The target is a pectinesterase inhibitor domain-containing protein from Triticum.

Target sequence: MAEDLPRLSPQSALKMDQRKTAATTHFLASEGAAEADTWGLAKTAVLIGINLADDAIFDLTHGKILPEPKDKKAEAAMDACVKAYDKVGLAFAEASDELRARRYPAAKEEMASVAPLLQRCDGGLVKVGLPSPLPRYSADCLQTTIIGIAITNLVK

Starting minibinder sequence: MTPEDLKQIAERQAEILARHREARRRGKPRSREEYRMTEEQLREGRELFTRAANDPEFLERLAEASRR

Structure prediction before any mutation:
């Protein structure tokens, strides 16, 4: 149903005064979010995840969110986090591609793979005495997988 | 998860999109340029998550879906 109604624009998708539906009479029966909005929400969630991962990598590589490493063990732990967040970004990118192909179980599997990656980064930092999680990135990435999977479960 | 939990997460997603817009304006590099959100997508996504956070019926559906 990718017709001339803008499915990616929530305001356009919700302004349906020219459609063949009896808009006023049927408005109360409509769900809180249009069906096109649900797919748009899922796609937006995975795009957020990609951007969070890229932001985390930028902040890790530019020394803004963790102290400068004082030895090679700390440097290696931070490099492992950069690699972990690169894989997080890849998982969300693959989820985006799976959503576009309407392969919803595969999209959810990609999103579900994020949590172990975050744990590897956080655990490695703890082992070398650095602050355990990145400030908000680990929590935000995890929350993004939770809501992205839930929204994907609503897309039929 | 409960509808209240999902409301808080949706509100956080809208906040992340607003902060993302600011970070992009500062020229933060991306490793996956082909997935970069346009300014329109950032605005539309923020509006979508804000509306979802204020829609009790949708939050109830999300809560049920989150249990699958």
């Amino acid at each position: 149903m990718a017709e001339d109604l803008p499915r990616l624009s929530p305001q356009s998708a919700l302004k349906m005064d020219q459609r063949k539906t009896a808009a006023t009479t049927h408005f109360l029966a409509s769900e809180g979010a249009a069906e096109a909005d649900t797919w748009g929400l899922a796609k937006t969630a995975v795009l957020i995840g990609i951007n969070l991962a890229d932001d985390a990598i930028f902040d890790l590589t530019h020394g803004k969110i963790l102290p400068e490493p004082k030895d090679k063990k700390a440097e290696a732990a931070m490099d492992a986090c950069v690699k972990a967040y690169d894989k997080v970004g890849l998982a969300f990118a693959e989820a985006s591609d799976e959503l576009r192909a309407r392969r919803y179980p595969a999209a959810k599997e990609e999103m579900a793979s994020v949590a172990p990656l975050l744990q590897r980064c956080d655990g490695g930092l703890v082992k070398v005495g650095l602050p355990s999680p990145l400030p908000r990135y680990s929590a935000d990435c995890l929350q993004t997988t939770i809501i992205g999977i839930a929204i994907t479960n609503l897309v039929k | 998860m409960t509808p209240e939990d999902l409301k808080q997460i949706a509100e956080r997603q809208a906040e992340i999109l607003a902060r993302h817009r600011e970070a992009r304006r500062r020229g933060k590099p991306r490793s996956r340029e082909e997935y970069r959100m346009t300014e329109e997508q950032l605005r539309e996504g923020r509006e979508l998550f804000t509306r979802a956070a204020n829609d009790p019926e949708f939050l109830e559906r999300l809560a049920e879906a989150s249990r699958r």

All structures and binding effects described here are inferred by computation, not measured.

Problem. In the binder's first helix, Ile9 rests on target Gln143 and Ile147, while Gln13 touches target Ile48 and Ile147 and hydrogen-bonds to Thr144. What do I9E and Q13T do together?

Solution. The pair is predicted to be strongly deleterious, so the starting design remains the baseline. No reliable binding pose emerges. A charge beside Ile147 or a shorter reach toward Thr144 could be responsible.

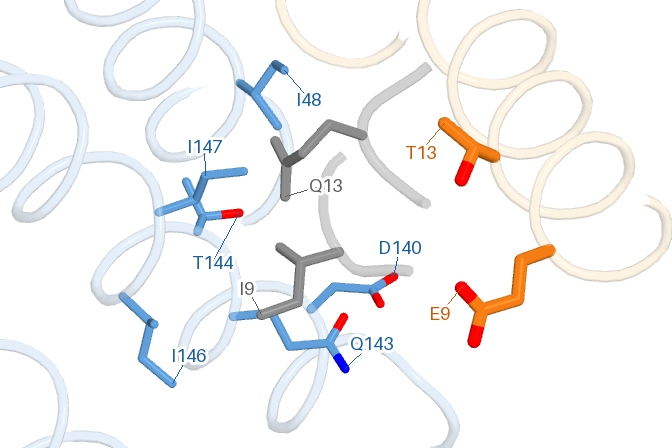
I9E and Q13T overlaid on the baseline pose near Ile48, Thr144 and Ile147, with old side chains gray, new ones orange and target residues blue. These views use one predicted model apiece and draw its polar contacts as dashes; a bond that most other predictions lack is treated as absent in the text.

Problem. Binder loop residue Tyr35 lies against target Leu47, Ile50, Ala93 and Ser96 and hydrogen-bonds to Asp97. Ser66, in the binder's third helix, grazes target Ala150. How does Y35R with S66V fare?

Solution. It underperforms badly in silico and is dropped. The model cannot place it with confidence. Arginine may suit this largely nonpolar patch poorly, though S66V could contribute.

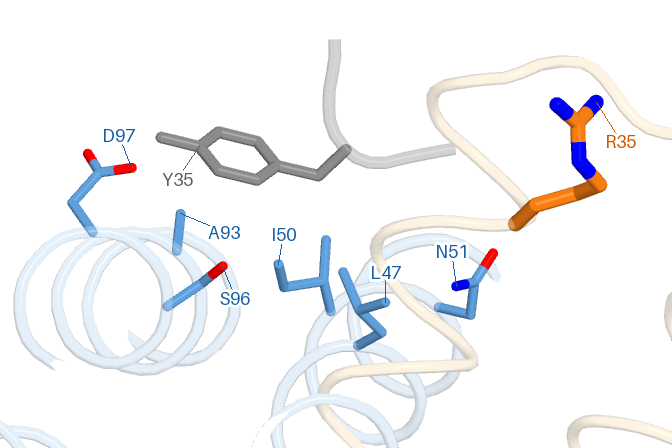
Y35R overlaid on the baseline pose near target Ile50, Ala93 and Asp97.

Problem. Ile16, in the binder's first helix, contacts target Ile48, Leu52 and Asp140. What if I16M accompanies Y35Q, which removes the ring beside target Ala93?

Solution. This variant is far less likely to bind, by the model, and is discarded. It docks differently, with Gln35 hydrogen-bonding to target Ser96, Asp97 and the Ala93 backbone, and Met16 finding no lasting partner. The polar bonds apparently cannot make up for the lost packing.

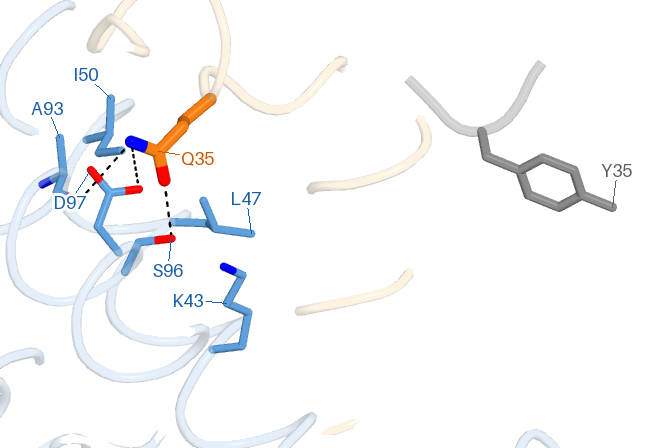
Y35Q near target Ala93, Ser96 and Asp97, with the baseline overlaid on the variant's pose.

Problem. Binder loop residue Arg32 forms salt bridges with target Asp54 and Asp86, hydrogen-bonds to the Asp86 backbone, and touches Ile50 and Gly89. What follows from R32I?

Solution. It is expected to reduce affinity sharply and is not kept. No dependable pose is found, plausibly because a short, nonpolar side chain is a poor match for the aspartates.

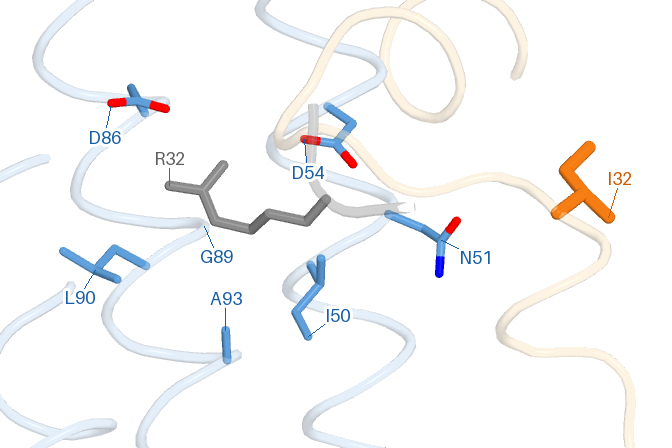
R32I overlaid on the baseline pose near target Asp54 and Asp86.

Problem. Glu44, in the binder's second helix, has no stable target contact. Ala65, in the third, touches target Asn153 and Leu154, with a backbone hydrogen bond to Asn153. What comes of E44D plus A65V?

Solution. The pair is predicted to be highly deleterious and is set aside. Val65 keeps the hydrogen bond and touches target Ala150 and Leu154, but in a different pose. Both new residues favor helices less, which may matter more than these contacts.

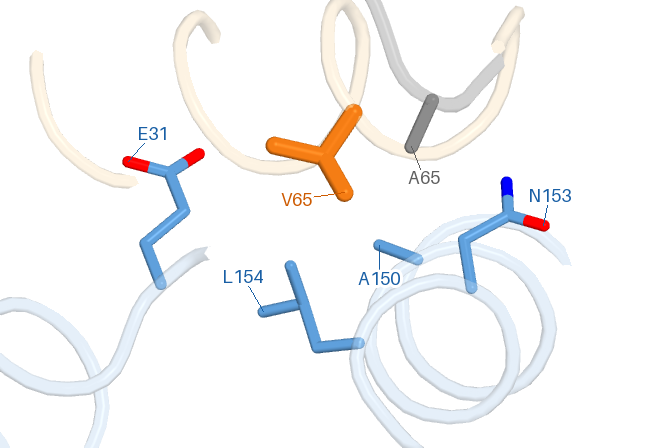
A65V beside target Ala150, Asn153 and Leu154.

Problem. Binder loop residue Lys28 pairs with target Asp55 and Asp59 and leans on Phe58. How does K28W compare?

Solution. It greatly underperforms the baseline in silico and is rejected. Its placement is uncertain, so either the lost charge or the bulky indole might be the cause.

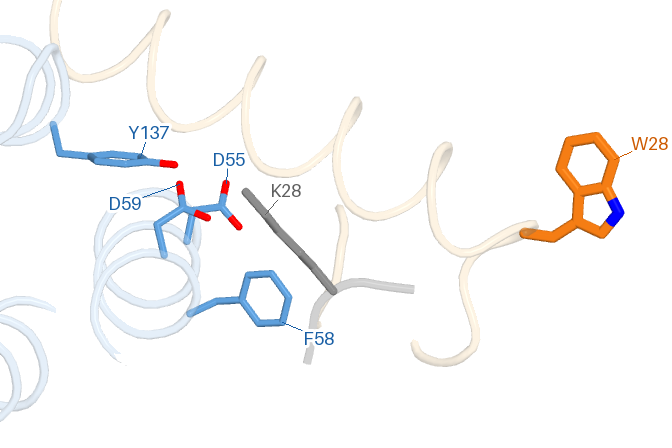
K28W overlaid on the baseline pose near target Asp55, Phe58 and Asp59.

Problem. Binder Tyr35 spans the target patch from Leu47 and Ile50 across to Asp97. What does Y35L do on its own?

Solution. Binding becomes much less likely, by the model, so tyrosine stays. Leu35 touches target Ile50 and Ala93 but loses Leu47, Ser96 and Asp97. Hydrophobicity alone seems insufficient here.

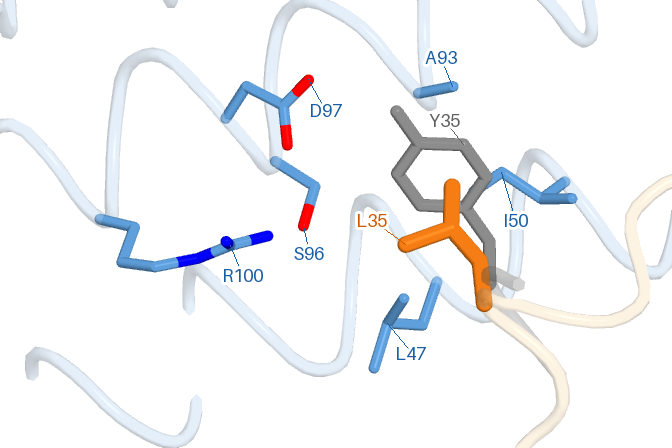
Y35L among target Leu47, Ile50, Ala93 and Asp97.

Problem. Phe49, in the binder's second helix, nestles among target Leu41, Thr44, Ala45, Ile48, Ile147 and Ile151. What is the effect of F49R?

Solution. A large loss of affinity is expected, and the baseline stands. The model settles on no trustworthy pose, probably because burying a charge in this hydrophobic pocket is costly.

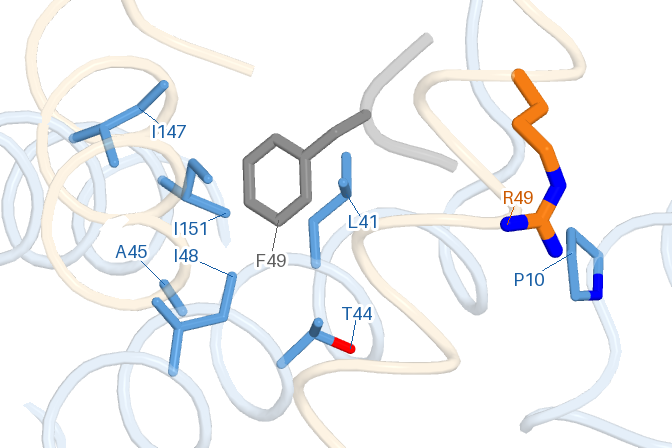
F49R overlaid on the baseline pose near target Leu41, Ile48 and Ile151.

Problem. Glu57, in the binder's third helix, only brushes target Glu31. What if E57V is combined with Y35M, replacing the ring on target Ile50 and Ala93?

Solution. The combination is predicted to be severely deleterious and is dropped. It yields no convincing complex. Flexible methionine may be a poor stand-in for a flat ring, although its effect is not isolated.

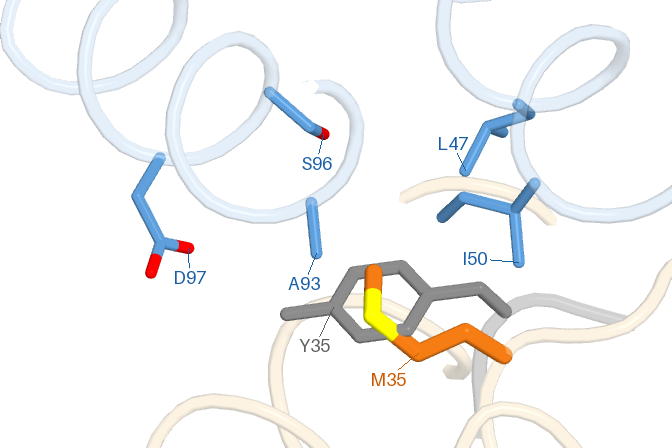
Y35M near target Ile50, Ala93 and Asp97.

Problem. Leu62, in the binder's third helix, sits against target Ala150, Ile151 and Leu154. Where does L62R lead?

Solution. The variant underperforms by a wide margin in silico, and leucine is retained. Its pose is unresolved. This nonpolar surface presumably offers nothing to offset arginine's charge.

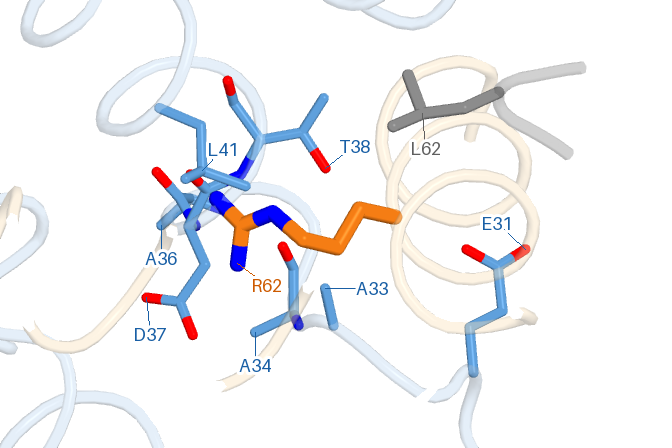
L62R overlaid on the baseline pose, with target Glu31, Asp37 and Leu41.

Problem. In the binder loop, Arg32 bridges target Asp54 and Asp86, and Met37 rests on target Leu47. What happens with R32K and M37G?

Solution. The pair is predicted to be neutral and is not adopted. Lys32 only skims target Asp86 and Leu90, as Gly37 does Leu47. Binder Arg36 gains packing and a backbone hydrogen bond with target Asn51, while binder His20 loses its bond there. Given the R32I result, positive charge may matter more than exact salt bridges, or Arg36 may compensate.

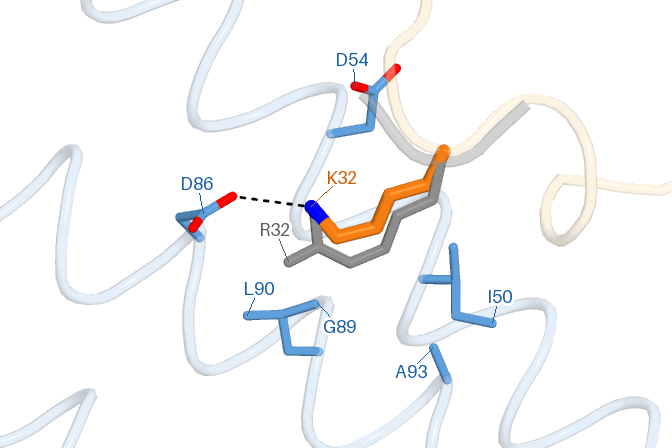
R32K near target Asp54, Asp86 and Leu90.

Problem. The binder's terminal Arg68 hydrogen-bonds to the backbone of target Asn153. What does R68Q do?

Solution. It is expected to enhance affinity and becomes the baseline. Gln68 lies against Asn153 without that hydrogen bond, a change that does not readily explain the gain.

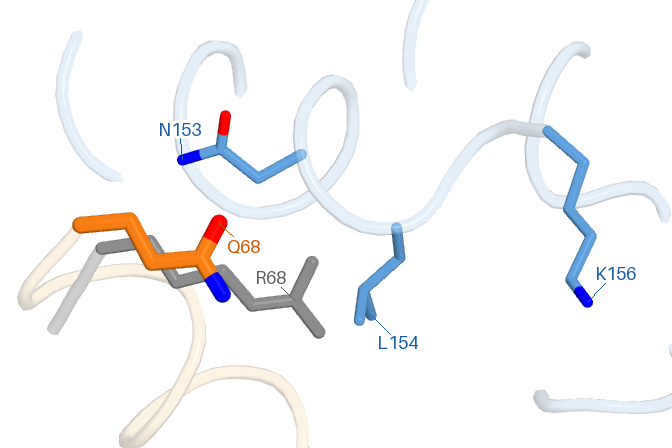
R68Q beside target Asn153, Leu154 and Lys156.

Problem. His20, in the binder's first helix, touches and hydrogen-bonds to target Asn51. How does H20L fare?

Solution. It is about as likely to bind as the baseline, by the model, and is not carried forward. Leu20 still touches Asn51, suggesting that the hydrogen bond is dispensable.

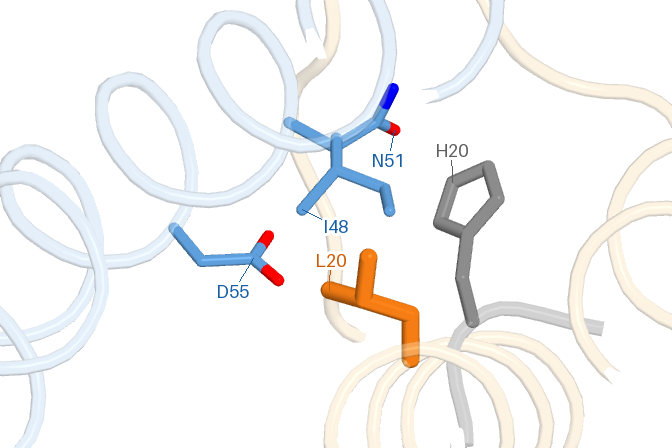
H20L near target Ile48, Asn51 and Asp55.

Problem. In this baseline, binder loop residue Arg30 forms salt bridges with target Asp55 and Asp59 and touches Phe58, while binder Tyr35 still hydrogen-bonds to target Asp97. What results from R30G with Y35F?

Solution. The variant performs comparably in silico, leaving the baseline unchanged. Gly30 has no persistent contact, and Phe35 touches only target Ile50 and Ala93. Binder Arg32 loses some packing, while binder His20 and Met37 pick up target Asp55 and Asn51, respectively. Leu35 has the same partners as Phe35 yet fares far worse, so aromatic shape may be what counts.

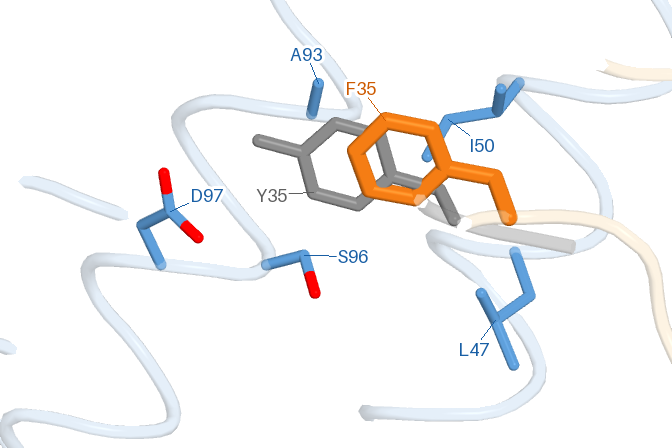
Y35F near target Ile50, Ala93 and Asp97.

Problem. Leu17, in the binder's first helix, meets target Thr44 and Ile48. What does L17F bring?

Solution. The substitution is predicted to be strongly deleterious and is discarded. Phe17 keeps the same partners, but binder Gln13 and Ile16 lose target Ile48, and binder Leu62 loses target Ile147. The larger ring may wedge its neighbors away, at a cost that new contacts from binder Arg19 to target Arg136 and Asp140 do not repay.

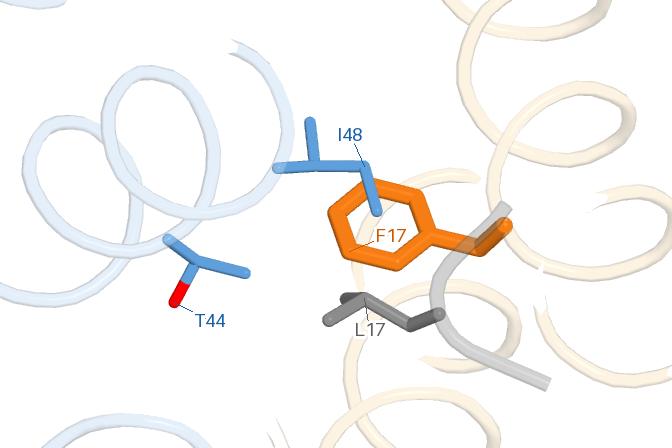
L17F beside target Thr44 and Ile48.

Problem. In the binder's first helix, Arg19 scarcely reaches target Asp140, and His20 bonds to target Asn51. What do R19E and H20F do together?

Solution. This variant outperforms the baseline in silico, and both substitutions are carried forward. Phe20 packs against target Ile48, Asn51 and Leu52, while Glu19 makes no stable contact. Binder Lys28 regains its salt bridge to target Asp55, and binder Tyr35 loses target Ser96. Broader hydrophobic packing by Phe20 is a plausible cause, but R19E may also contribute.

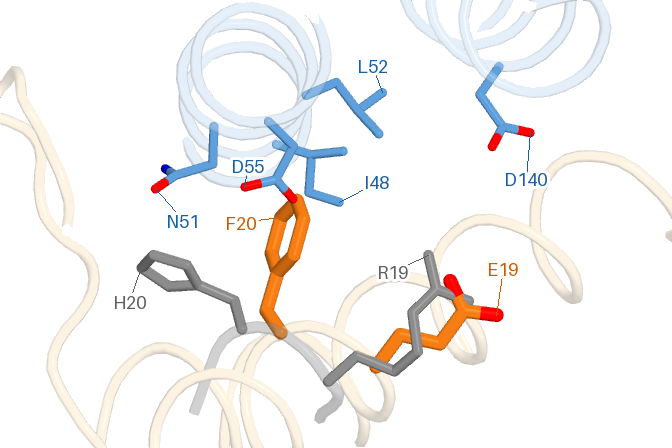
R19E and H20F with target Ile48, Asn51, Leu52 and Asp140.

Problem. Binder Gln13 touches target Ile48 and Ile147 and hydrogen-bonds to Thr144, while binder Lys28 engages target Asp55, Phe58 and Asp59. How does Q13M with K28E compare?

Solution. Affinity is expected to stay about the same, and the baseline holds. Met13 packs against target Ile48, Gln143, Thr144 and Ile147. Glu28 disengages and the loop's contacts rearrange, with binder Arg30 replacing Pro29 on target Phe58. Unless Met13 masks a loss, the lysine's salt bridges are expendable, which points to bulk as the trouble with K28W.

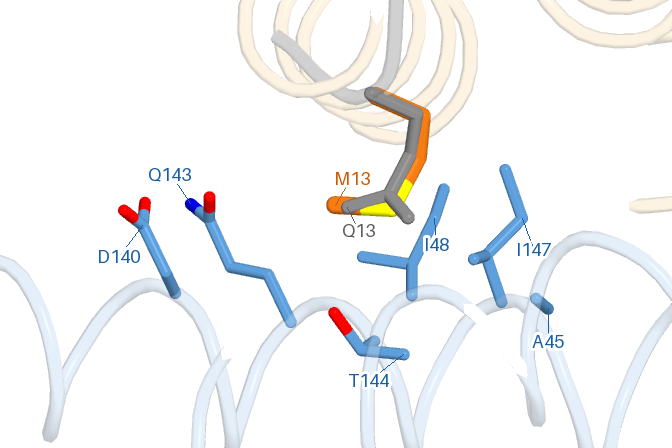
Q13M among target Ile48, Gln143, Thr144 and Ile147.

Problem. Binder Ile16 lies on target Ile48, Leu52 and Asp140, whereas binder Glu44 has no regular partner. What follows from I16L and E44P?

Solution. The variant is much less likely to bind, by the model, and is rejected. The pose shifts: Leu16 loses its hold, Pro44 grazes target Leu41, and binder Lys28 and Arg32 shed contacts. Altered branching at position 16 or proline's distortion of the second helix could each explain this.

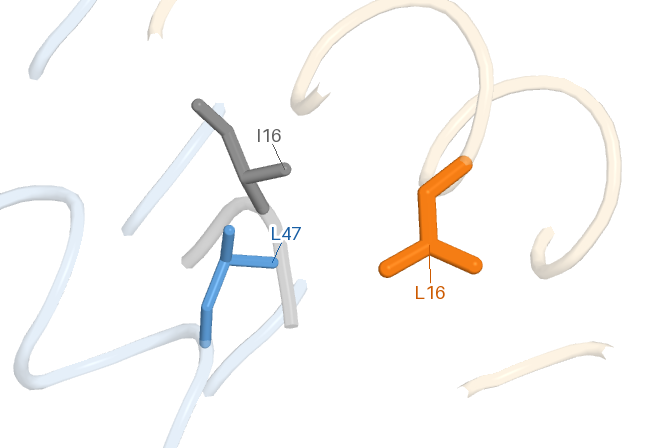
I16L with target Leu47, the baseline overlaid on the variant's pose.

The best design overall carries R19E, H20F and R68Q. It far outperforms the starting design in silico, and its interface is predicted with confidence.

Final sequence: MTPEDLKQIAERQAEILAEFREARRRGKPRSREEYRMTEEQLREGRELFTRAANDPEFLERLAEASRQ

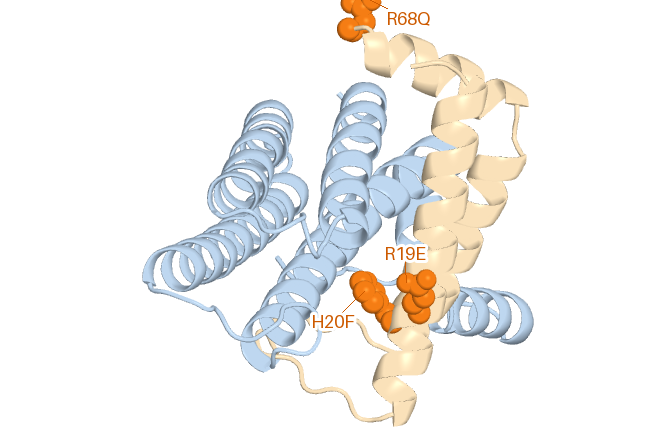
The final complex, with the target pale blue, the binder pale orange, and the R19E, H20F and R68Q side chains as orange spheres.

The predictions favor a binder that covers the target's hydrophobic helical face with closely fitting side chains. Binder Phe49 and Leu62 cover the region around target Leu41, Ile147, Ile151 and Leu154. Binder Ile9, Ile16 and Leu17 extend the packing across target Ile147, Ile48 and Leu52, joined by glutamine or possibly methionine at position 13. Phenylalanine at binder position 20, paired with glutamate at 19, is favored, as is glutamine at 68, for reasons the contacts leave unclear.

In the binder loop, the model prefers an aromatic ring at 35, over target Ile50 and Ala93, and a positive side chain at 32, near target Asp54 and Asp86. The charges at binder positions 28 and 30 appear more negotiable. The predictions argue against arginine at 49 or 62, bulky rings at 17 or 28, isoleucine at 32 and nonaromatic residues at 35. Replacing Ile16, placing a charge at 9 or weakening the helices also looks risky, though that evidence comes only from paired substitutions.